Side-chain swaps in a minibinder for LolA

A site rich in hydrocarbon but interspersed with polar groups poses a double problem: a binder must cover the greasy surface closely without stranding charges and hydrogen-bonding groups away from water. Here that site belonged to the outer membrane lipoprotein carrier protein LolA from Candidatus Firestonebacteria, and the binder was an 87-residue miniprotein. All structures and binding effects were computed, and none has been checked by experiment.

Target sequence: MINLKKYLKKAKRLDDMRVLLLLFLFTGLVFPLNYDEAIEKLTDSFNNKLETFRADVTQEVKMADMAEPQVLTGKITIKKPDKIMLEYTAPVKQDIISDGKTLWVYFKEQNQVIVQDVSGGENKDNIIFQLPKYLKFLKEKYVGSLKEEEKYEEKEAVLLEFVPKTEWEDFTRIKLWVDKENWLPFSTTVYVGESNCITVRFSNIKTNETAEDSVFDFKVPEGVEKITSLLQ

Starting binder: MRRRRGKFRRLFEILPEYYKRRKNEDDDSPVFPASGSNVFPFFIPFIDDDDPEAKELLLLIFRVTLKSRSGDDSEPVLEEIEEVLRR

A model of the two together, with the target as the first chain:
Amino acid sequence: MINLKKYLKKAKRLDDMRVLLLLFLFTGLVFPLNYDEAIEKLTDSFNNKLETFRADVTQEVKMADMAEPQVLTGKITIKKPDKIMLEYTAPVKQDIISDGKTLWVYFKEQNQVIVQDVSGGENKDNIIFQLPKYLKFLKEKYVGSLKEEEKYEEKEAVLLEFVPKTEWEDFTRIKLWVDKENWLPFSTTVYVGESNCITVRFSNIKTNETAEDSVFDFKVPEGVEKITSLLQ
Amino acid sequence: MRRRRGKFRRLFEILPEYYKRRKNEDDDSPVFPASGSNVFPFFIPFIDDDDPEAKELLLLIFRVTLKSRSGDDSEPVLEEIEEVLRR
């Protein structure tokens, strides 16, 4: 005679396992984002989806034994592959402009402009905004990890953290905050020891809005001293 | 070939000492120029160590920004920065 209570207890256990399997199937259909996938999404977004990038920019430099950090504010416009307009407005008035052929660094208050030819062959990419090269540098010299964050100032974001493979690297830690909506970085902090860091932050980000090529035109004003490569 | 720490570690050793020295010689000099010309350059999130154009640009930026503040006494620090950037 079959023990009916034992059979029913076994059947009830099987029903619990089916519920657990369904829960695993639902959770198994949604895999947690990992570091390699985050890097792939960043690279895909920059290489294949981004055409123009416009933002407010803040740079903060903290140095050891300095009472006050140095803060720069301005605006950036990038048009891929090779055009940039970076306008610092406070505390100094300094513009960095390239039309892809010439780079100008204009120091308004010094009445001077650095002029460089950047039209050279295989290095036509933006000197300043080269995310794929930066990610390659990080992979070669740093150990990266993904730190999940719920929000960063109302953004759905992830934090990528990098520590050096050797003690000889420039930075002791690098933080890269990435927007999960567009998979572009919007804040980075690089650390040099315990007391030195540089933070660059973008806000009010607009992507793929039309940017006329004339935005990146620069005509050296009359009376401005041109500085070319004078290093010897 | 001698082994060197990275260039940003060296810059963070050089620049604070230079600014401290200038403050001691100059009663009104800030440690960091809040509104002055000695602003740390726009940080390029990565400068390729092997890209001579990026090195040259960074050095030229330092030459303009440091010289506009203090004139002749910036040459020793510029020479040190140049050595750091050239490796």

Each round made several swaps in the reference, the best design up to that point, so no outcome can be assigned to a single swap. Swapped residues are the binder's, and the residues they touch are the target's.

(1) The first round tried R9→I/F46→W/L57→W/S68→N, one swap in each of the first two helices and two in the third. R9 had hydrogen-bonded to the backbone of E169 and D170, F46 had touched Y134, L57 had met L103, Q116 and I127, and S68 had bonded to Q110. The set was predicted to weaken binding and was discarded. In a shifted pose, W57 and N68 found hydrogen bonds, but W46 left Y134 and I9 kept only V192. Isoleucine cannot replace arginine's side-chain bonds, a likely cost.

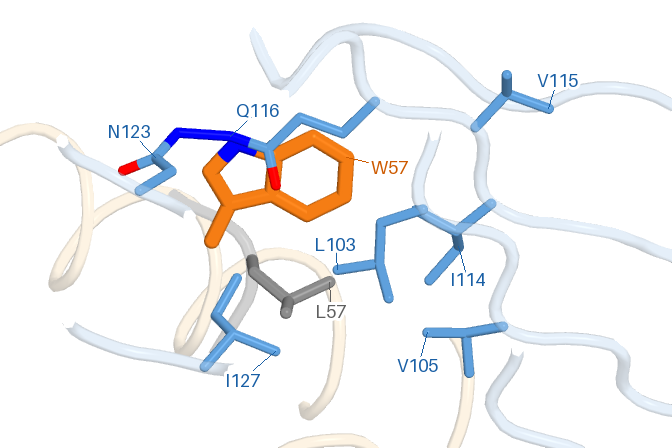
L57→W near target L103, I114 and Q116, with the old side chain gray, the new one orange and target residues blue. Throughout, dashed lines are the polar contacts of just the one model drawn; a bond that most other predictions lack is treated as absent in the text.

(2) In A34→L/D51→N/I61→V, the two loop residues had lacked steady contacts, while I61 in helix 3 had rested on F107. These swaps were predicted to strengthen binding and became the reference. The binder's V61 kept F107, and L34 grazed I198. The pose moved, bringing binder N38 to Q94 and binder I44 to F137, which may have mattered more than the swapped side chains' own contacts.

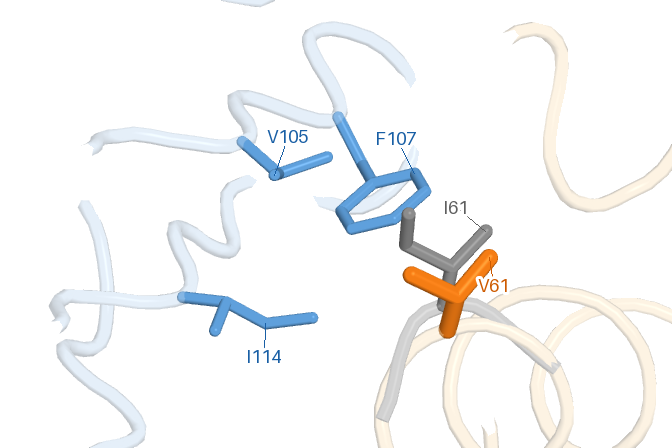
I61→V beside target V105, F107 and I114.

(3) Next came P16→Y/P45→V/F46→Y. P16 in helix 1 had touched M63 and D65; in helix 2, P45 had met Y134 and F137, and F46 had lain along D125–I127 and K133. The combination was predicted to be helpful and was carried forward. Y16 added a hydrogen bond to D65, V45 kept both aromatic partners, and Y46 retained N126 and I127. The new bond probably contributed, and removing prolines may have steadied the helices.

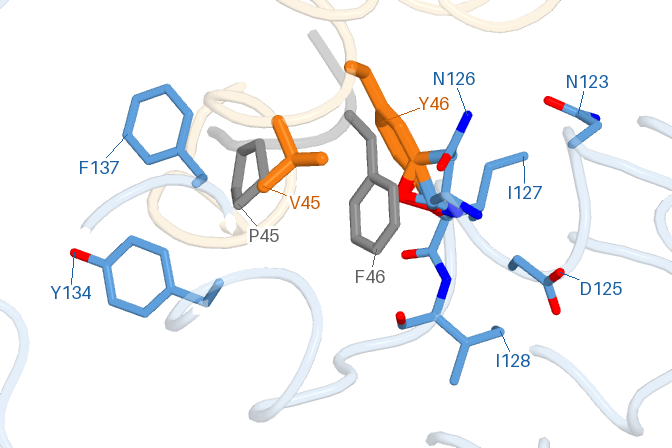
F46→Y/P45→V with target N126, I127, Y134 and F137.

(4) F32→L/F42→W/V61→A altered a loop residue touching target V61, M63 and Q70, a helix 2 ring on F129, and the valine against F107 and I114. Binding was predicted to weaken greatly, so the reference stood. The binder sat differently, with W42 reaching I76 and F202, L32 keeping only M63, and A61 losing its partners. Alanine was probably too short where valine had sufficed.

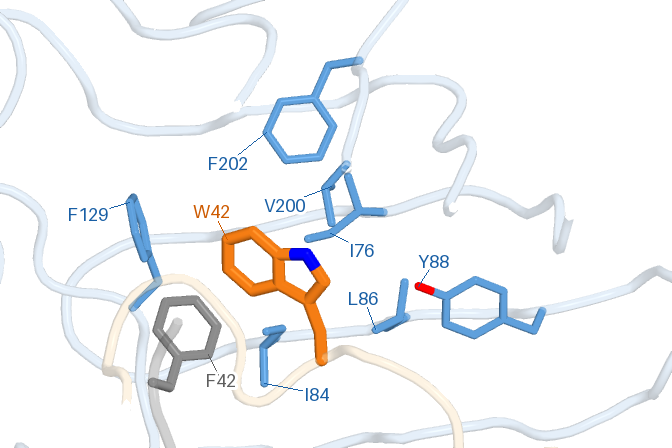
F42→W among target I76, F129 and F202, with the old binder superimposed on the new pose.

(5) Before F40→M/D49→K/L59→F, F40 had nestled against F171, V190 and I198, loop residue D49 had bonded to N126, and L59 had touched L230. This variant was predicted to be very harmful and was dropped. In a different pose, M40 met only V200, K49 lay by E109, and F59 added I227. A flexible chain may have filled the hydrophobic space less well than a ring.

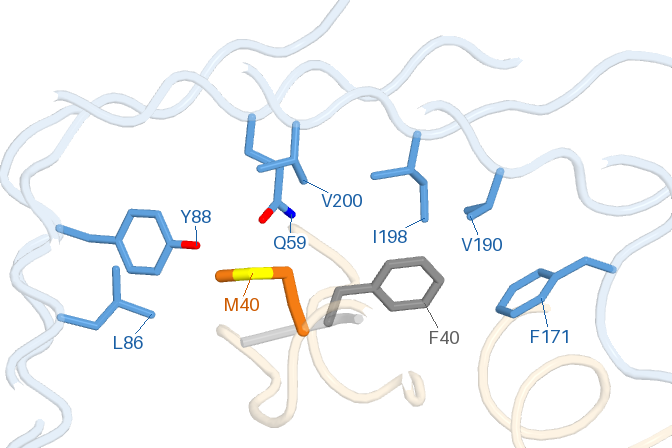
F40→M near target F171, V190, I198 and V200.

(6) F8→M/S35→N/Y46→A/E53→G spanned all three helices and a loop. F8 had contacted D170 and F171, S35 had brushed V92 and Q94, Y46 had touched N126 and I127, and E53 had met N123 and, through its backbone, Q116. The swaps were predicted to strengthen binding, giving a new reference. M8 and G53 preserved the backbone bonds, and N35 reached L72. A46 and binder F42 now touched F171, suggesting that trimming side chains let helix 2 settle against that ring.

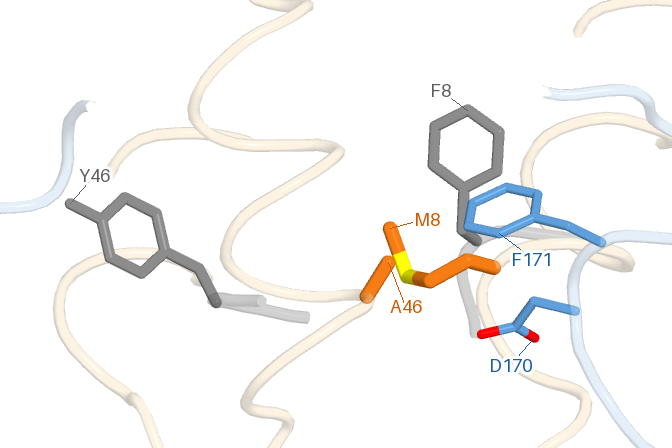
Y46→A/F8→M beside target D170 and F171, with the old binder superimposed on the new pose.

(7) F12→M/Y16→S/P33→I replaced a ring lying on M63, V192, N196 and I198, the tyrosine on M63 and D65, and a proline without steady partners. A large loss of binding was predicted, and the reference was retained. I33 skimmed Q59, M12 lost I198, and S16 bonded to D65 but left M63. Helix 1 also lost backbone bonds to W168 and D170, so its rings probably helped to seat it.

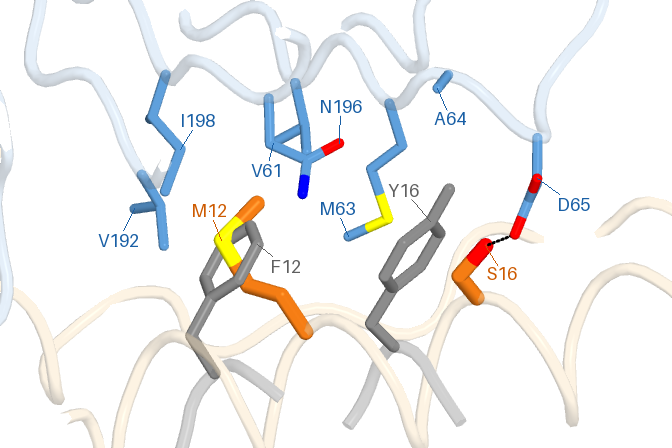
F12→M/Y16→S near target M63, D65, V192 and I198.

(8) In K7→F/Y19→T/P52→A/E56→S, K7 had bonded through its backbone to D170, Y19 had touched M66, P52 had been free, and E56 had hydrogen-bonded to S229–L231. The set was predicted to be harmful and was not kept. F7 preserved the backbone bond, but T19 lost M66 and S56 only grazed its neighbors. Both shorter side chains apparently lacked the reach.

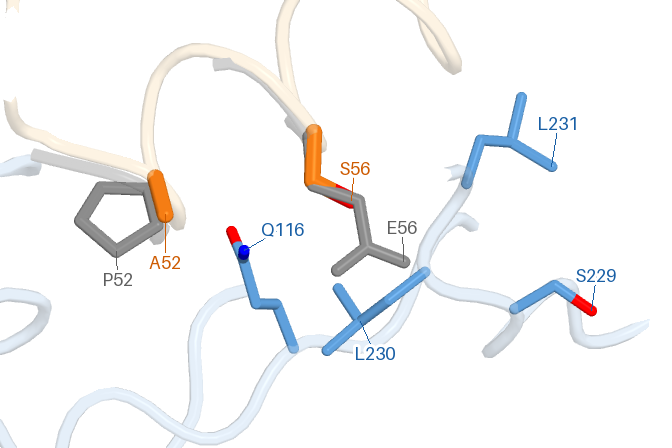
E56→S/P52→A by target Q116 and S229–L231.

(9) L34→S/V39→H/E56→Y changed the loop leucine on I198, the helix 2 valine on Q59, and the glutamate bonded to S229–L231. It was predicted to weaken binding sharply and was set aside. As the pose shifted, S34 left I198, H39 moved to Q70 and L72, and Y56 held only L230. A single hydroxyl presumably could not reproduce the carboxylate's network.

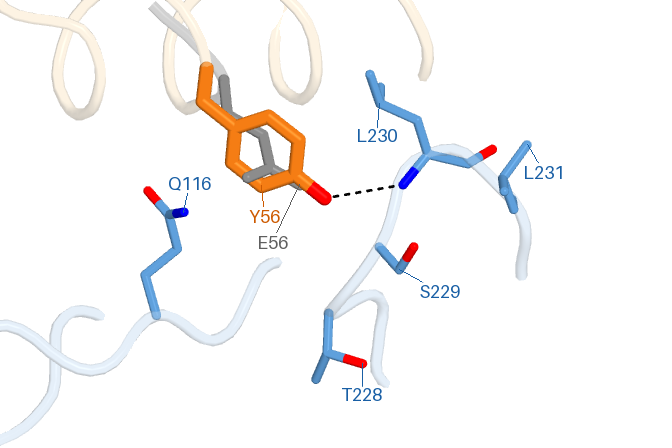
E56→Y alongside target S229, L230 and L231.

(10) The swaps were Y16→R/K23→N/F40→V/S68→Y. Y16 and K23 had both bonded to D65, F40 now lay on L86, I128 and F129, and S68 had bonded to Q110. The variant was predicted to be severely harmful and was rejected. No reliable arrangement of the complex emerged, so contacts could not explain the result.

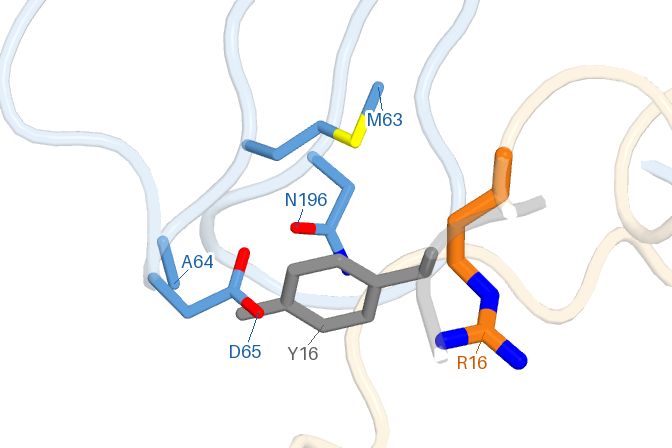
Y16→R near target M63, A64 and D65.

(11) V39→E/F43→W/R69→Q involved the contact with Q59, a helix 2 ring against F171, V190 and I198, and a faint touch on V92. Binding was predicted to fall steeply, leaving the reference unchanged. The model could not place this binder with confidence. Added charge and bulk beside a hydrophobic surface were plausible causes, though unconfirmed.

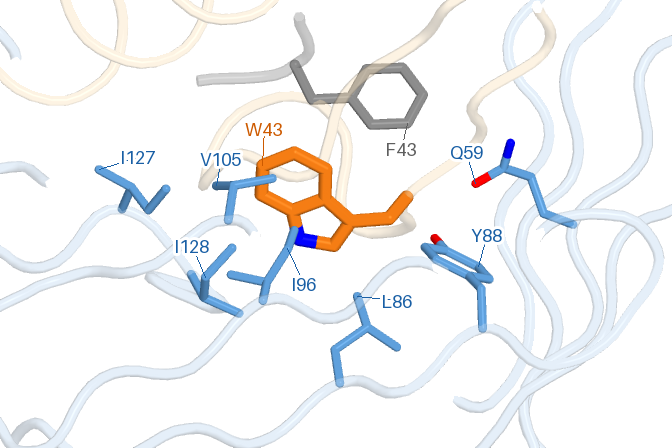
F43→W overlaid on the earlier pose, near target L86, Y88, I127 and I128.

(12) For F32→I/F40→M/L57→I, the original partners were target V61, M63, M66 and Q70 for F32; L86, I128 and F129 for F40; and L103 for L57. These swaps were predicted to be strongly harmful and were abandoned. I57 gained Q116 and I127, but I32 lost steady contact and M40 merely brushed Q59 and Y88. Hydrophobicity without the rings' broad faces seemed insufficient.

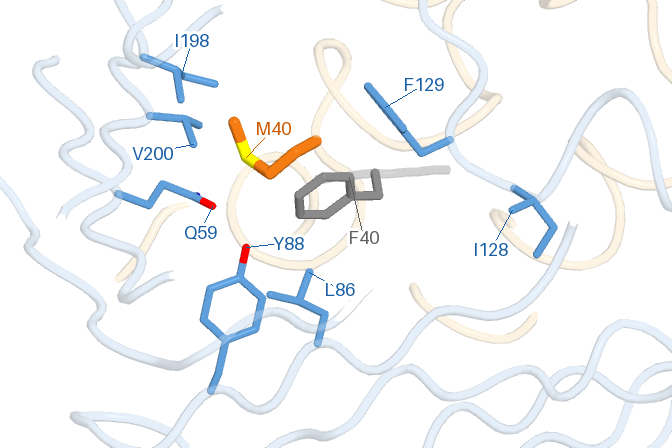
F40→M among target Q59, L86, Y88, I128 and F129.

(13) M8→R/F12→N/A46→D/S68→R replaced residues touching, respectively, D170, the patch around M63 and I198, F171, and Q110. Much weaker binding was predicted, and the reference remained. R8 formed a salt bridge with D170 and R68 still touched Q110, but N12 kept only V192 and D46 lay against F129 in a shifted pose. Polar groups on greasy surfaces probably outweighed the ion pair.

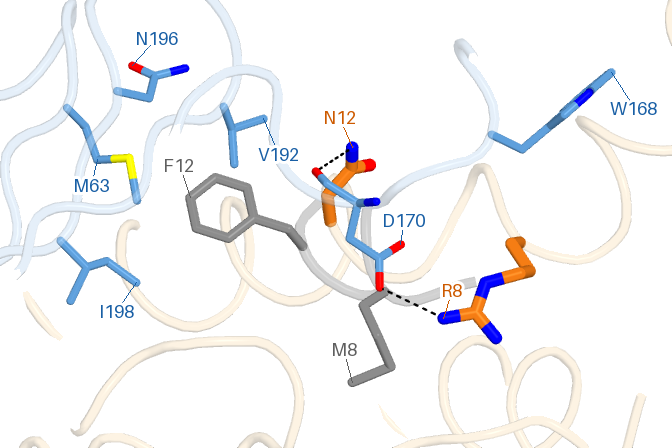
F12→N/M8→R near target M63, D170, V192 and I198.

(14) V39→A/F40→L/S68→A trimmed the side chains that had met Q59, the L86/I128/F129 cluster, and Q110. This was predicted to be highly harmful and went no further. The binder's placement was too uncertain to read contacts from, although the result matched the other variants lacking F40.

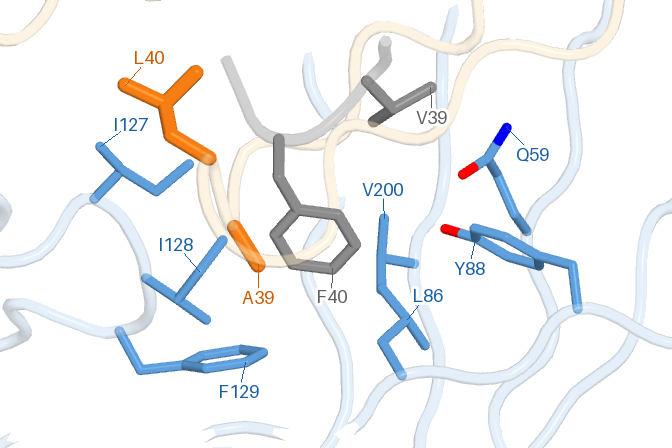
F40→L/V39→A overlaid on the earlier pose, near target Q59, L86 and F129.

(15) In R5→I/F42→G/L57→Q, R5 had grazed W168, F42 had rested on F171, and L57 had touched L103. The set was predicted to weaken binding substantially and was not adopted. Q57 added a bond to Q116, but I5 had no steady partner, G42 left F171, and the pose slid. Glycine likely both removed packing and loosened helix 2.

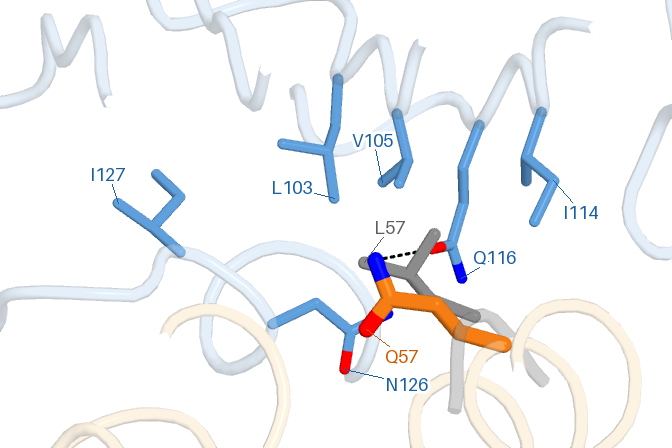
L57→Q beside target L103, I114 and Q116.

(16) R9→K/F32→H/P52→M exchanged the arginine bonded to E169 and D170, the ring spanning target V61, M63 and M66, and a proline with no partner. The swaps were predicted to be harmful, so the reference held. K9 and M52 only skimmed D170 and L231, respectively, and H32 kept just M63. Arginine's hydrogen-bonding geometry apparently mattered beyond its charge.

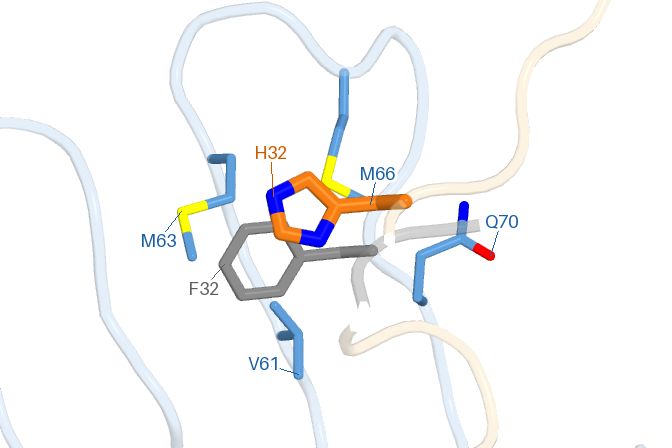
F32→H near target V61, M63, M66 and Q70.

(17) Before V31→L/F43→A/I44→V, V31 had brushed Q70, F43 had contacted F171, V190 and I198, and I44 had met I127 and I128. The prediction was for far weaker binding, and the variant was discarded. L31 gained a backbone bond to Q70 and V44 moved to F129, but A43 made no steady contact. Vacating the ring's space may have driven the accompanying shift in pose.

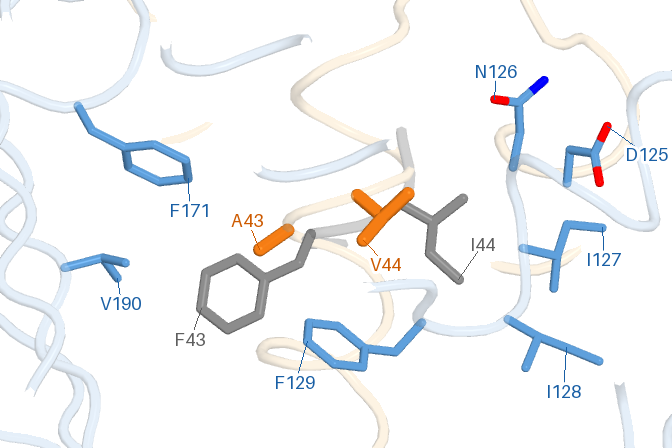
I44→V/F43→A among target I127, I128, F171 and V190.

(18) F12→W/I44→Y/E56→L revisited the ring on M63 and I198, the isoleucine on I127 and I128, and the glutamate at S229–L231. It was predicted to weaken binding and was not retained. The pose shifted; W12 kept the same partners, Y44 turned to Y134 and F137, and L56 touched L230 without hydrogen bonds. Losing those bonds was a likely cost.

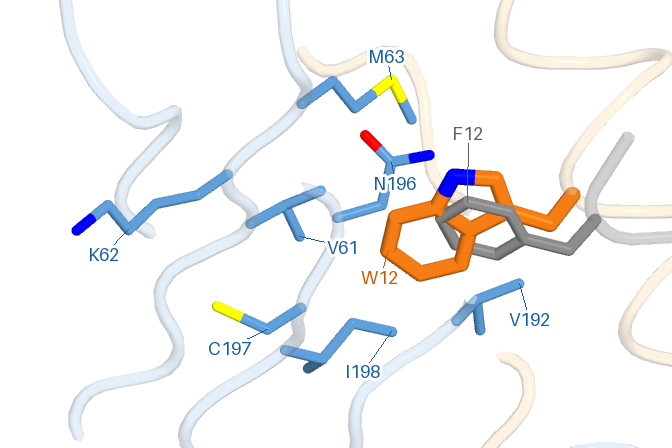
F12→W against target M63, V192, N196 and I198.

The best design was that of round 6, which also carried the swaps of rounds 2 and 3. It was predicted to bind far more strongly than the starting binder, with a confidently modeled interface.

Final binder: MRRRRGKMRRLFEILYEYYKRRKNEDDDSPVFPLNGSNVFPFFIVAIDDDNPGAKELLLLVFRVTLKSRSGDDSEPVLEEIEEVLRR

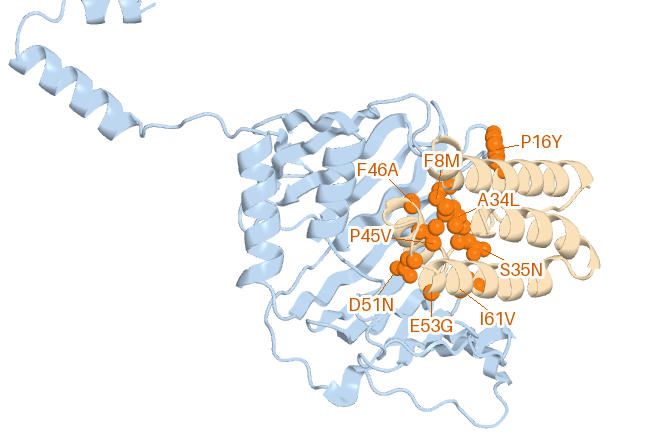
The final complex, with the target pale blue, the binder pale orange and side chains differing from the start as orange spheres.

The predictions favored a binder with phenylalanines at 40, 42 and 43 against the target's hydrophobic surface, including L86, F129, F171 and I198, and with F12, Y16 and F32 gathered around target M63. In helix 3, they favored aliphatic residues at 57 and 61 against target L103, F107 and I114. The preferred polar anchors were binder R9 on the backbone of target E169 and D170, binder E56 on target S229–L231, and binder S68 on target Q110. With the caveat that swaps were only judged in groups, the models argued against shrinking or enlarging those phenylalanines, putting charge on the greasy surface, and trading a hydrogen-bond network for extra hydrocarbon.